# Sequence changes in a nanobody against an Aspergillus NAD(P)-binding domain

The target was an NAD(P)-binding domain-containing protein from Aspergillus, and the sequence used may represent a single domain of it.

Target sequence: MLIAVVPASPKTGQAAIRALLNSTQTTKPISVKGVYRDLARVSEEFLSNPHFQAVKGDVSDATSLDLTGVDAVLAITPPRYDGSDILACARTASENTRLAIQKSGSVKRLVLLSSMGAEHESGTVGFFSVHL

The binder was a 121-residue nanobody (VHH), numbered here sequentially along its chain rather than by an antibody scheme.

Starting nanobody: QVQLVETGGGLVQPGGSLRLSCAASGFTEDPPLMGWARQVPGKGLEWVSYIFDSGTIRYQDSVKGRFTISRDNAKSTVYLQMNSLKPEDTAVYYCATAHYDSSRDQIGRSWGQGTQVTVSS

The two are predicted to dock like this:
């Protein structure tokens, strides 16, 4: 099973990758595709794991997101602490991710993961799962 | 394009030593990770030791204190000094790398052909 984390570089994305790679709960091995705007940001922790792959992609450009063969997507959304420019970027990223999912033809599940849990104030982590 | 050539394997008695070398070529920039994995008979492929571009070094617990990885600063060569060898260390040892693959916009991985290490009386 191949799971994409989009984007991979935020702390929430890195935590998701780590949790998936360390999972022992399935009878099938889990492989993880991390989508990075900058491949120099790939953590050393993940470079040595044979079930991890890193690809370049930008959530601001749907055509850069190649989800071919991906079974599920974990989409990381930015927190809502800054003004409307942050919210507009988050909407664009979510829309581009949905377009890449449609183009893939293989993605069966989308999980939306908010990075709001990293803010400490509310301590809330938002999860939204959509069956496709 | 990326090529990894291992040398230094062979037959050695328990308690003996070997030094593996891996010469790498075909990178456009220094790879972020180089190291060694091994295929133990009857088991899957397992990592042994890695050295990162940052200088960070990692060892599998079973080889800590016996094996030392090093990297040549002037060239893409990595070494594995194996001391106090045990029969359990018998395996095919593969040089391994993670490298930037700009043609495919990804981190690529490459393996050598492997070198046999046999620890037996």
């Amino acid at each position: 099973m191949l799971i994409a984390v989009v984007p991979a570089s935020p702390k929430t994305g890195q935590a998701a990758i780590r949790a998936l790679l360390n999972s022992t709960q399935t009878t099938k091995p889990i492989s993880v595709k991390g989508v990075y705007r900058d491949l120099a940001r790939v953590s050393e922790e993940f470079l040595s794991n044979p079930h991890f792959q890193a690809v370049k992609g930008d959530v601001s450009d749907a055509t850069s997101l190649d989800l071919t063969g991906v079974d599920a997507v974990l989409a990381i959304t930015p927190p809502r602490y800054d003004g409307s420019d942050i919210l507009a970027c988050a909407r664009t990223a979510s829309e581009n991710t949905r377009l890449a999912i449609q183009k893939s033809g293989s993605v069966k599940r989308l999980v939306l993961l908010s990075s709001m849990g990293a803010e400490h104030e509310s301590g809330t982590v938002g999860f939204f799962s959509v069956h496709l | 394009q990326v090529q990894l050539v291992e040398t230094g394997g062979g037959l050695v008695q328990p308690g003996g030593s070997l030094r593996l070398s891996c010469a790498a070529s075909g990178f456009t920039e220094d790879p972020p990770l180089m190291g060694w994995a091994r295929q133990v008979p009857g088991k899957g492929l397992e990592w042994v030791s890695y050295i990162f571009d940052s200088g960070t070094i990692r060892y599998q617990d079973s080889v800590k204190g016996r094996f030392t990885i090093s990297r040549d600063n002037a060239k893409s060569t990595v070494y594995l000094q194996m001391n106090s060898l045990k029969p359990e260390d018998t395996a095919v040892y593969y040089c391994a790398t993670a490298h930037y693959d700009s043609s495919r916009d990804q981190i690529g991985r490459s393996w050598g052909q492997g070198t046999q290490v046999t620890v037996s009386s």

The site ran from target L39 to K56, covering helical turns, connecting loops and a strand. Target residues are always labelled as such below, and all others belong to the nanobody. All structures were predicted, and the effect of each change was inferred from how the modelled interface scored, with nothing measured. Each mutant was built on and compared with the baseline, the best design up to that point.

## CDR3 along the target's helices and strand

The first mutant was D105N/R109W, both in CDR3. D105 lay against target K56 and shared a backbone-to-backbone hydrogen bond with it, while R109 hydrogen-bonded to the backbone of target L47, N49 and F52. The mutant scored below the baseline and was dropped.

N105 kept only the backbone bond, and W109 merely grazed target L47. Elsewhere, Y50 gained a hydrogen bond to target S48, and I107 reached target V42 and L47. Tryptophan cannot match arginine as a donor to several carbonyls at once, which may explain the decline, although the two changes were not separated.

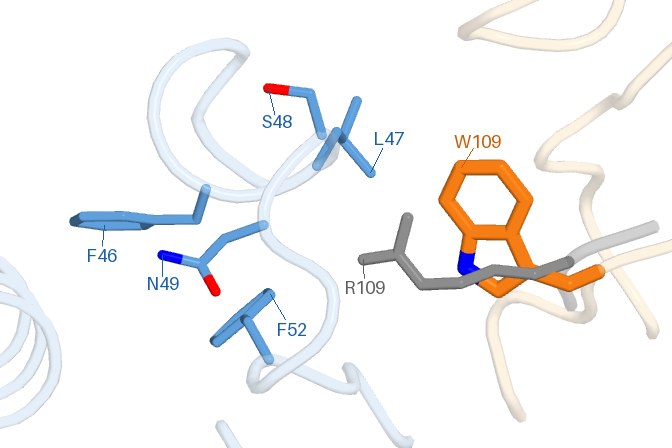
R109W with target F46, L47, S48, N49 and F52; in the close-ups, the old side chain is gray, the new one orange and target residues blue. Dashes in these pictures mark polar contacts in a single prediction; some don't hold up in repeat predictions, and the text doesn't count them.

I107D altered a CDR3 residue that rested on target L39 and A54 and paired with the A54 backbone. Predicted binding was greatly reduced, and isoleucine was retained. The mutant could not be placed reliably on the target. A carboxylate among these nonpolar side chains would probably give up water without finding a partner.

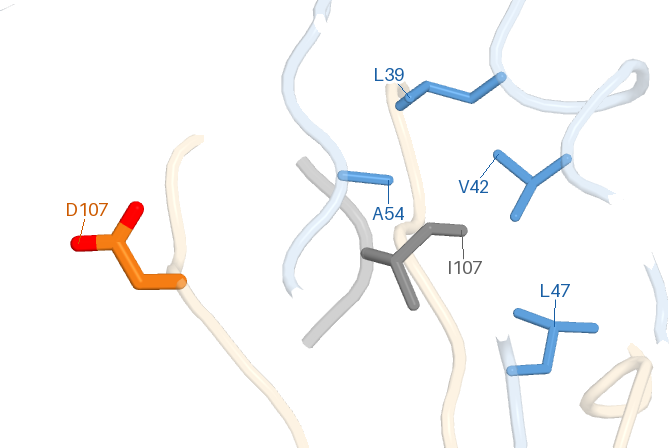
I107D, laid onto the earlier design's pose, with target L39, V42, L47 and A54.

Y100L replaced the CDR3 tyrosine that leaned on target L39. This was a poorer predicted binder, so Y100 stayed. The leucine hardly reached target L39, and new contacts from I107 to target L47 and W111 to target P50 did not compensate. The broad aromatic ring probably covered surface that the shorter side chain could not.

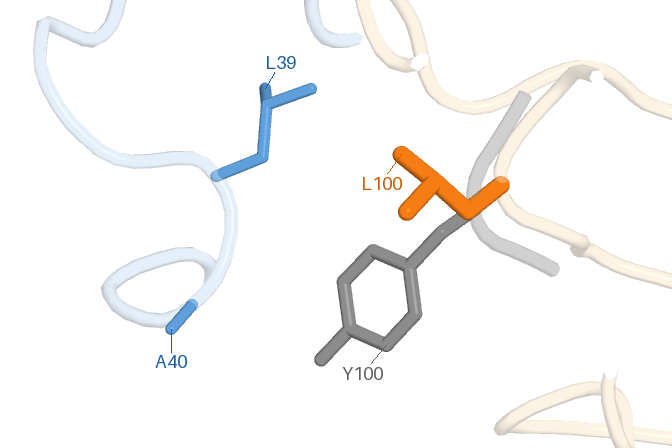
Y100L with target L39 and A40.

A98R lengthened a residue near the base of CDR3 that had only brushed target L47. Predicted affinity rose, and the mutant became the baseline.

R98 lay against target L47 and hydrogen-bonded to the backbone of target L47 and F52. I107 gained contact with target V42 and L47, while R109 gave up its bond to target L47. Arginine seemed to suit the position because its long stem could cover the leucine while its tip reached exposed carbonyls.

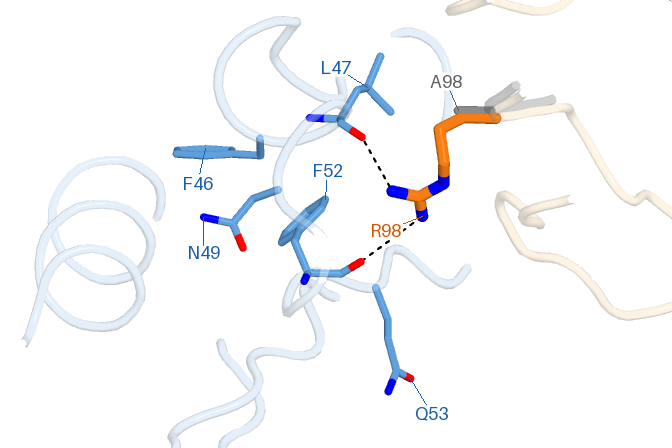
A98R with target F46, L47, N49, F52 and Q53.

## Around target E44 and L47

In CDR2, F52V shortened a side chain that spanned target E44 and L47. The mutant scored far below the baseline and was set aside. Valine touched only target E44. P32 also lost contact with target L47, and T56 lost its hydrogen bond to target E44. The phenyl ring may therefore have both covered the leucine and held neighbouring residues in position.

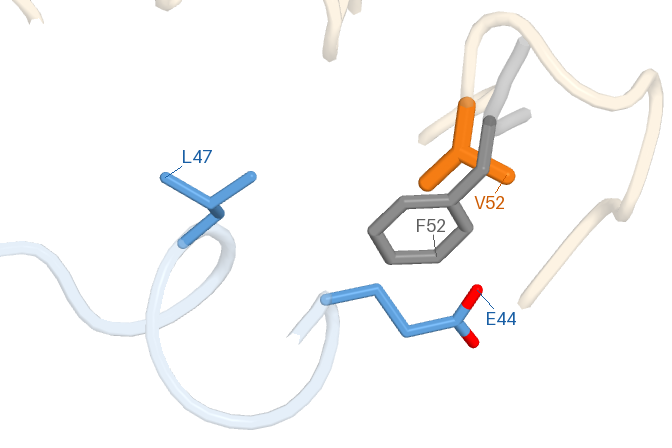
F52V with target E44 and L47.

R98I exchanged the arginine, which touched target L47 and bonded to the backbone of target L47 and F52, for a branched hydrophobe. Predicted affinity fell sharply, and R98 was kept. No dependable binding pose emerged. Lost hydrogen bonds were unlikely to be the whole cause, since alanine had also lacked them. Branching close to the backbone may have crowded the base of CDR3.

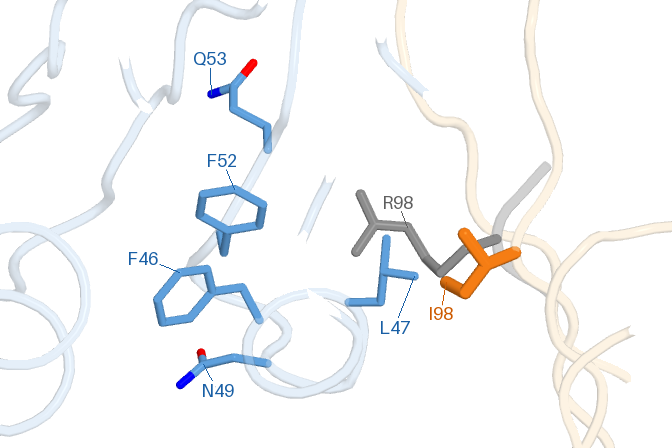
R98I with target F46, L47, N49, F52 and Q53.

L33Y/T56I combined changes in CDR1 and CDR2. L33 sat against target L47 and S48, and T56 hydrogen-bonded to target E44. The pair made a much poorer predicted binder, and neither change was adopted. The model gave no trustworthy arrangement of the complex. Tyrosine may have been too bulky, and isoleucine had no hydroxyl to offer the glutamate, but the contribution of each remained unknown.

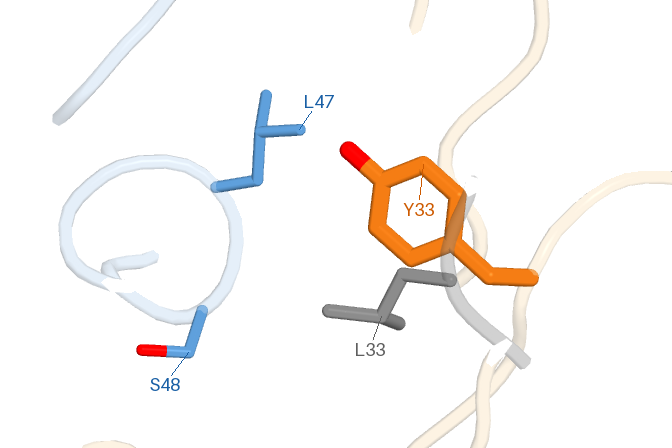
L33Y with target L47 and S48.

## The strand pairing and CDR2

D105N/Q106R changed the part of CDR3 running beside the target strand. D105 touched target K56 and paired with its backbone, and Q106 rested on target V55. Predicted binding was improved, and both changes entered the baseline.

N105 and R106 made the same contacts as their predecessors, so the contacts did not explain the gain. D105N had also appeared in the lower-scoring mutant with R109W, but neither it nor Q106R was tested alone, and the credit stayed with the pair.

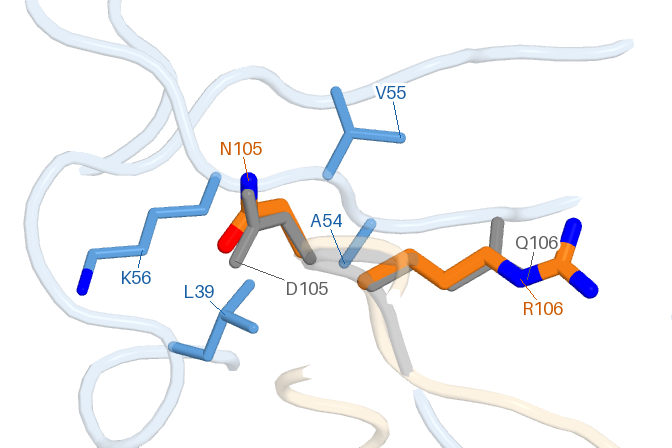
D105N/Q106R with target L39, A54, V55 and K56.

T56D put an acid in place of the CDR2 threonine that hydrogen-bonded to target E44. Predicted affinity dropped steeply, leaving the baseline as it was. D56 sat close to target E44, so a hydrogen bond had given way to likely repulsion between negative charges. Like the isoleucine tried earlier, aspartate lacked the donor that this glutamate appeared to need.

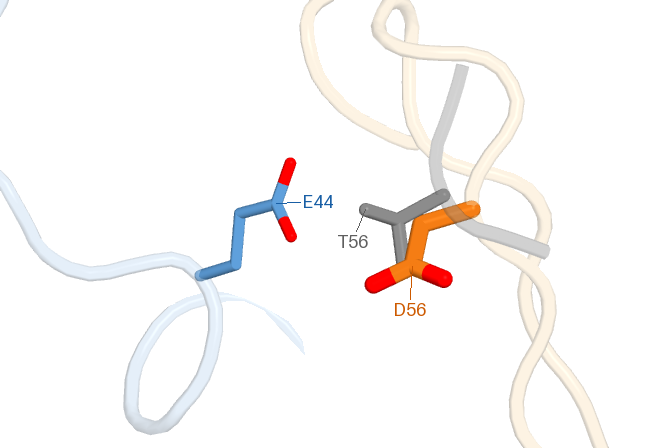
T56D with target E44.

F52K introduced a positive charge where the phenyl ring lay across target E44 and L47. It scored well below the baseline, by a large margin, and was not kept. Its placement on the target was uncertain. A salt bridge to the glutamate was conceivable, but the valine and lysine results together suggested that this position depended on a broad nonpolar face.

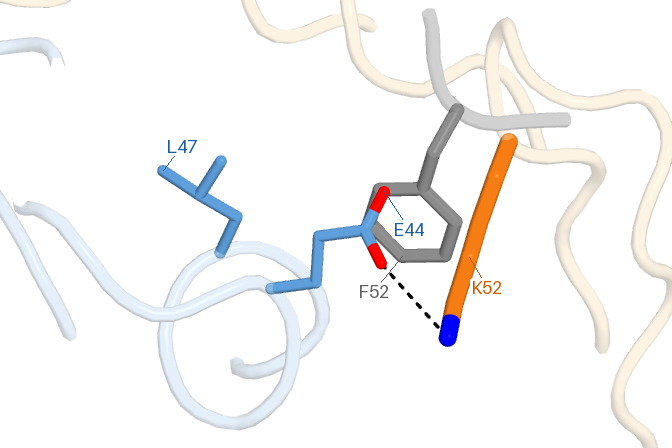
F52K with target E44 and L47.

## Across the three CDR loops

P31F changed a CDR1 proline that had no consistent contact with the target. The mutant was a better predicted binder and took over as the baseline.

F31 made no consistent contact either. The only gain was in CDR3, where R109 recovered a hydrogen bond to the backbone of target N49 that had lapsed along the way. An indirect effect on loop shape was plausible, though the contacts did not establish it.

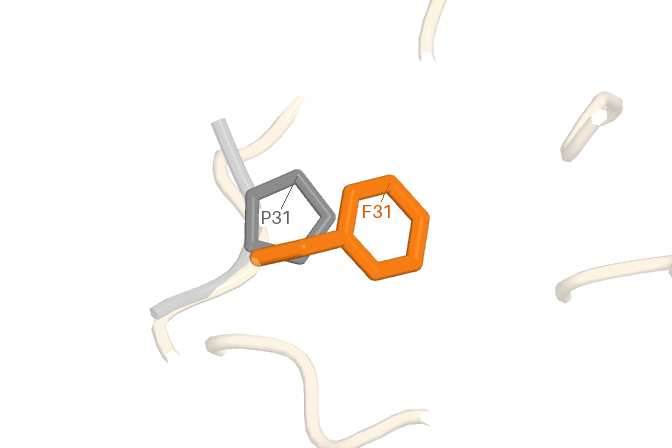
P31F, with no target residue close enough to be drawn.

H99Y altered a CDR3 residue that lay between R98 and Y100 but had no lasting target contact of its own. Predicted binding was reduced, so histidine remained. Tyrosine also stayed clear of the target, and the contacts offered no explanation.

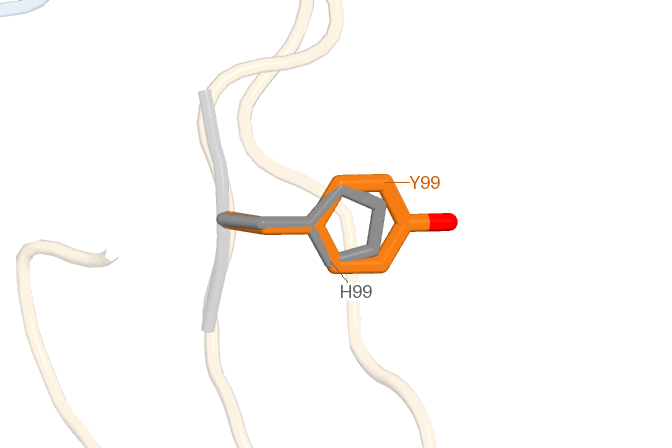
H99Y, with no target residue close enough to be drawn.

R98P replaced the arginine, which in this baseline hydrogen-bonded to the backbone of target L47. Predicted affinity fell a long way, and the change was discarded. The model found no reliable pose. Proline removed the side-chain donor and constrained the main chain. As with isoleucine, the base of CDR3 may have been distorted in a way that alanine and arginine avoided.

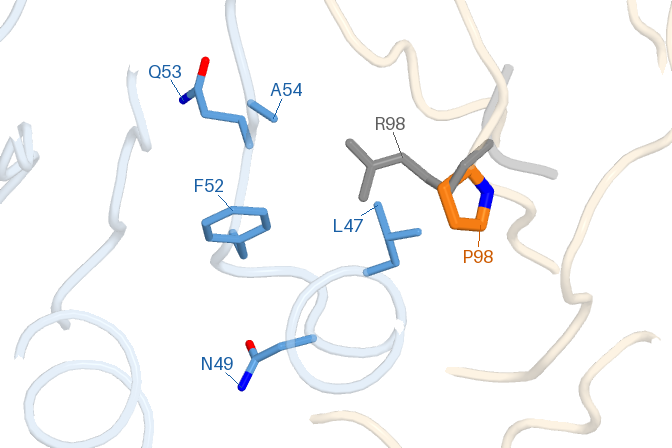
R98P with target L47, N49, F52, Q53 and A54.

D30G removed an acidic side chain from a CDR1 position with no regular target contact. Predicted binding was essentially unchanged, and the baseline kept D30. Glycine did not engage the target either, consistent with a position that contributed little to the interface.

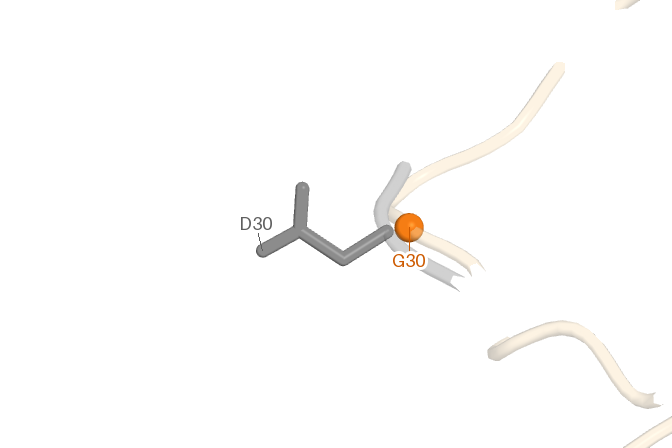
D30G, with no target residue close enough to be drawn.

D53S/R106M paired a CDR2 change with one in CDR3. D53 sat near the like-charged target E44, and R106 lay on target V55. This mutant scored far below the baseline and was not carried forward.

S53 had no persistent target contact, and M106 rested on target Q53 instead of V55. Relieving the apparent repulsion was therefore not enough in this combination. The shifted contact might have disturbed CDR3 along the strand, or D53 might have supported CDR2, but the two effects could not be separated.

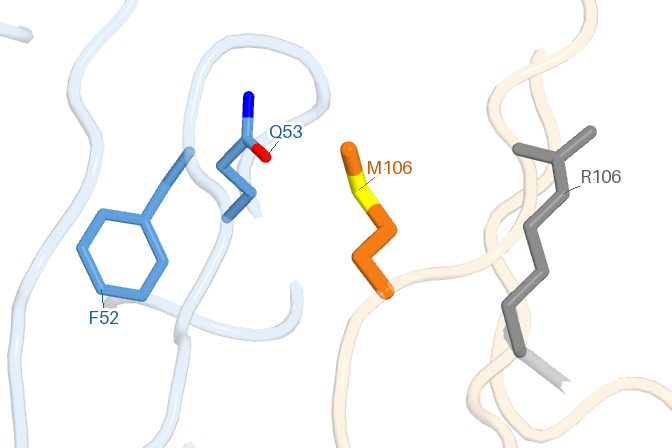
R106M, with the old binder laid onto the new pose, beside target F52 and Q53.

## The final design and the target's preferences

The best design carried P31F/A98R/D105N/Q106R. It scored far above the starting nanobody, and its interface was predicted with confidence.

Final nanobody: QVQLVETGGGLVQPGGSLRLSCAASGFTEDFPLMGWARQVPGKGLEWVSYIFDSGTIRYQDSVKGRFTISRDNAKSTVYLQMNSLKPEDTAVYYCATRHYDSSRNRIGRSWGQGTQVTVSS

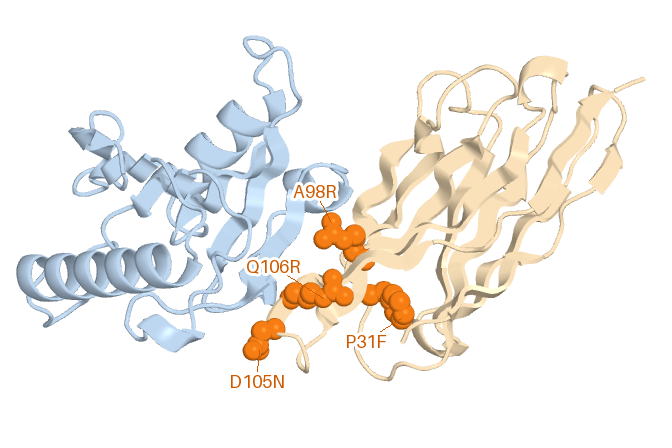
The whole final complex, with the target pale blue, the binder pale orange and side chains that differ from the start shown as orange spheres.

The predictions favored nonpolar cover for the target's exposed hydrophobic residues. Nanobody F52 supplied an aromatic ring over target L47, alongside P32 and L33. Y100 supplied another at target L39 and A40, and I107 fitted a hydrophobic side chain among target L39, V42, L47 and A54.

Around this patch, the models favored hydrogen-bond donors: the hydroxyls of S54 and T56 at target E44, and arginines at 98 and 109 facing the backbone of target L47, N49 and F52. Residues 105 and 107 paired with the target strand through their main chain. N105 with R106 was preferred as a pair, and F31 helped without consistently touching the target.

The predictions argued against charge at 52 or 107, smaller side chains at 52 or 100, an acid at 56, isoleucine or proline at 98, and tyrosine at 99. Evidence against changing 33, 53 or 109, or placing methionine at 106, came only from double mutants and was less certain.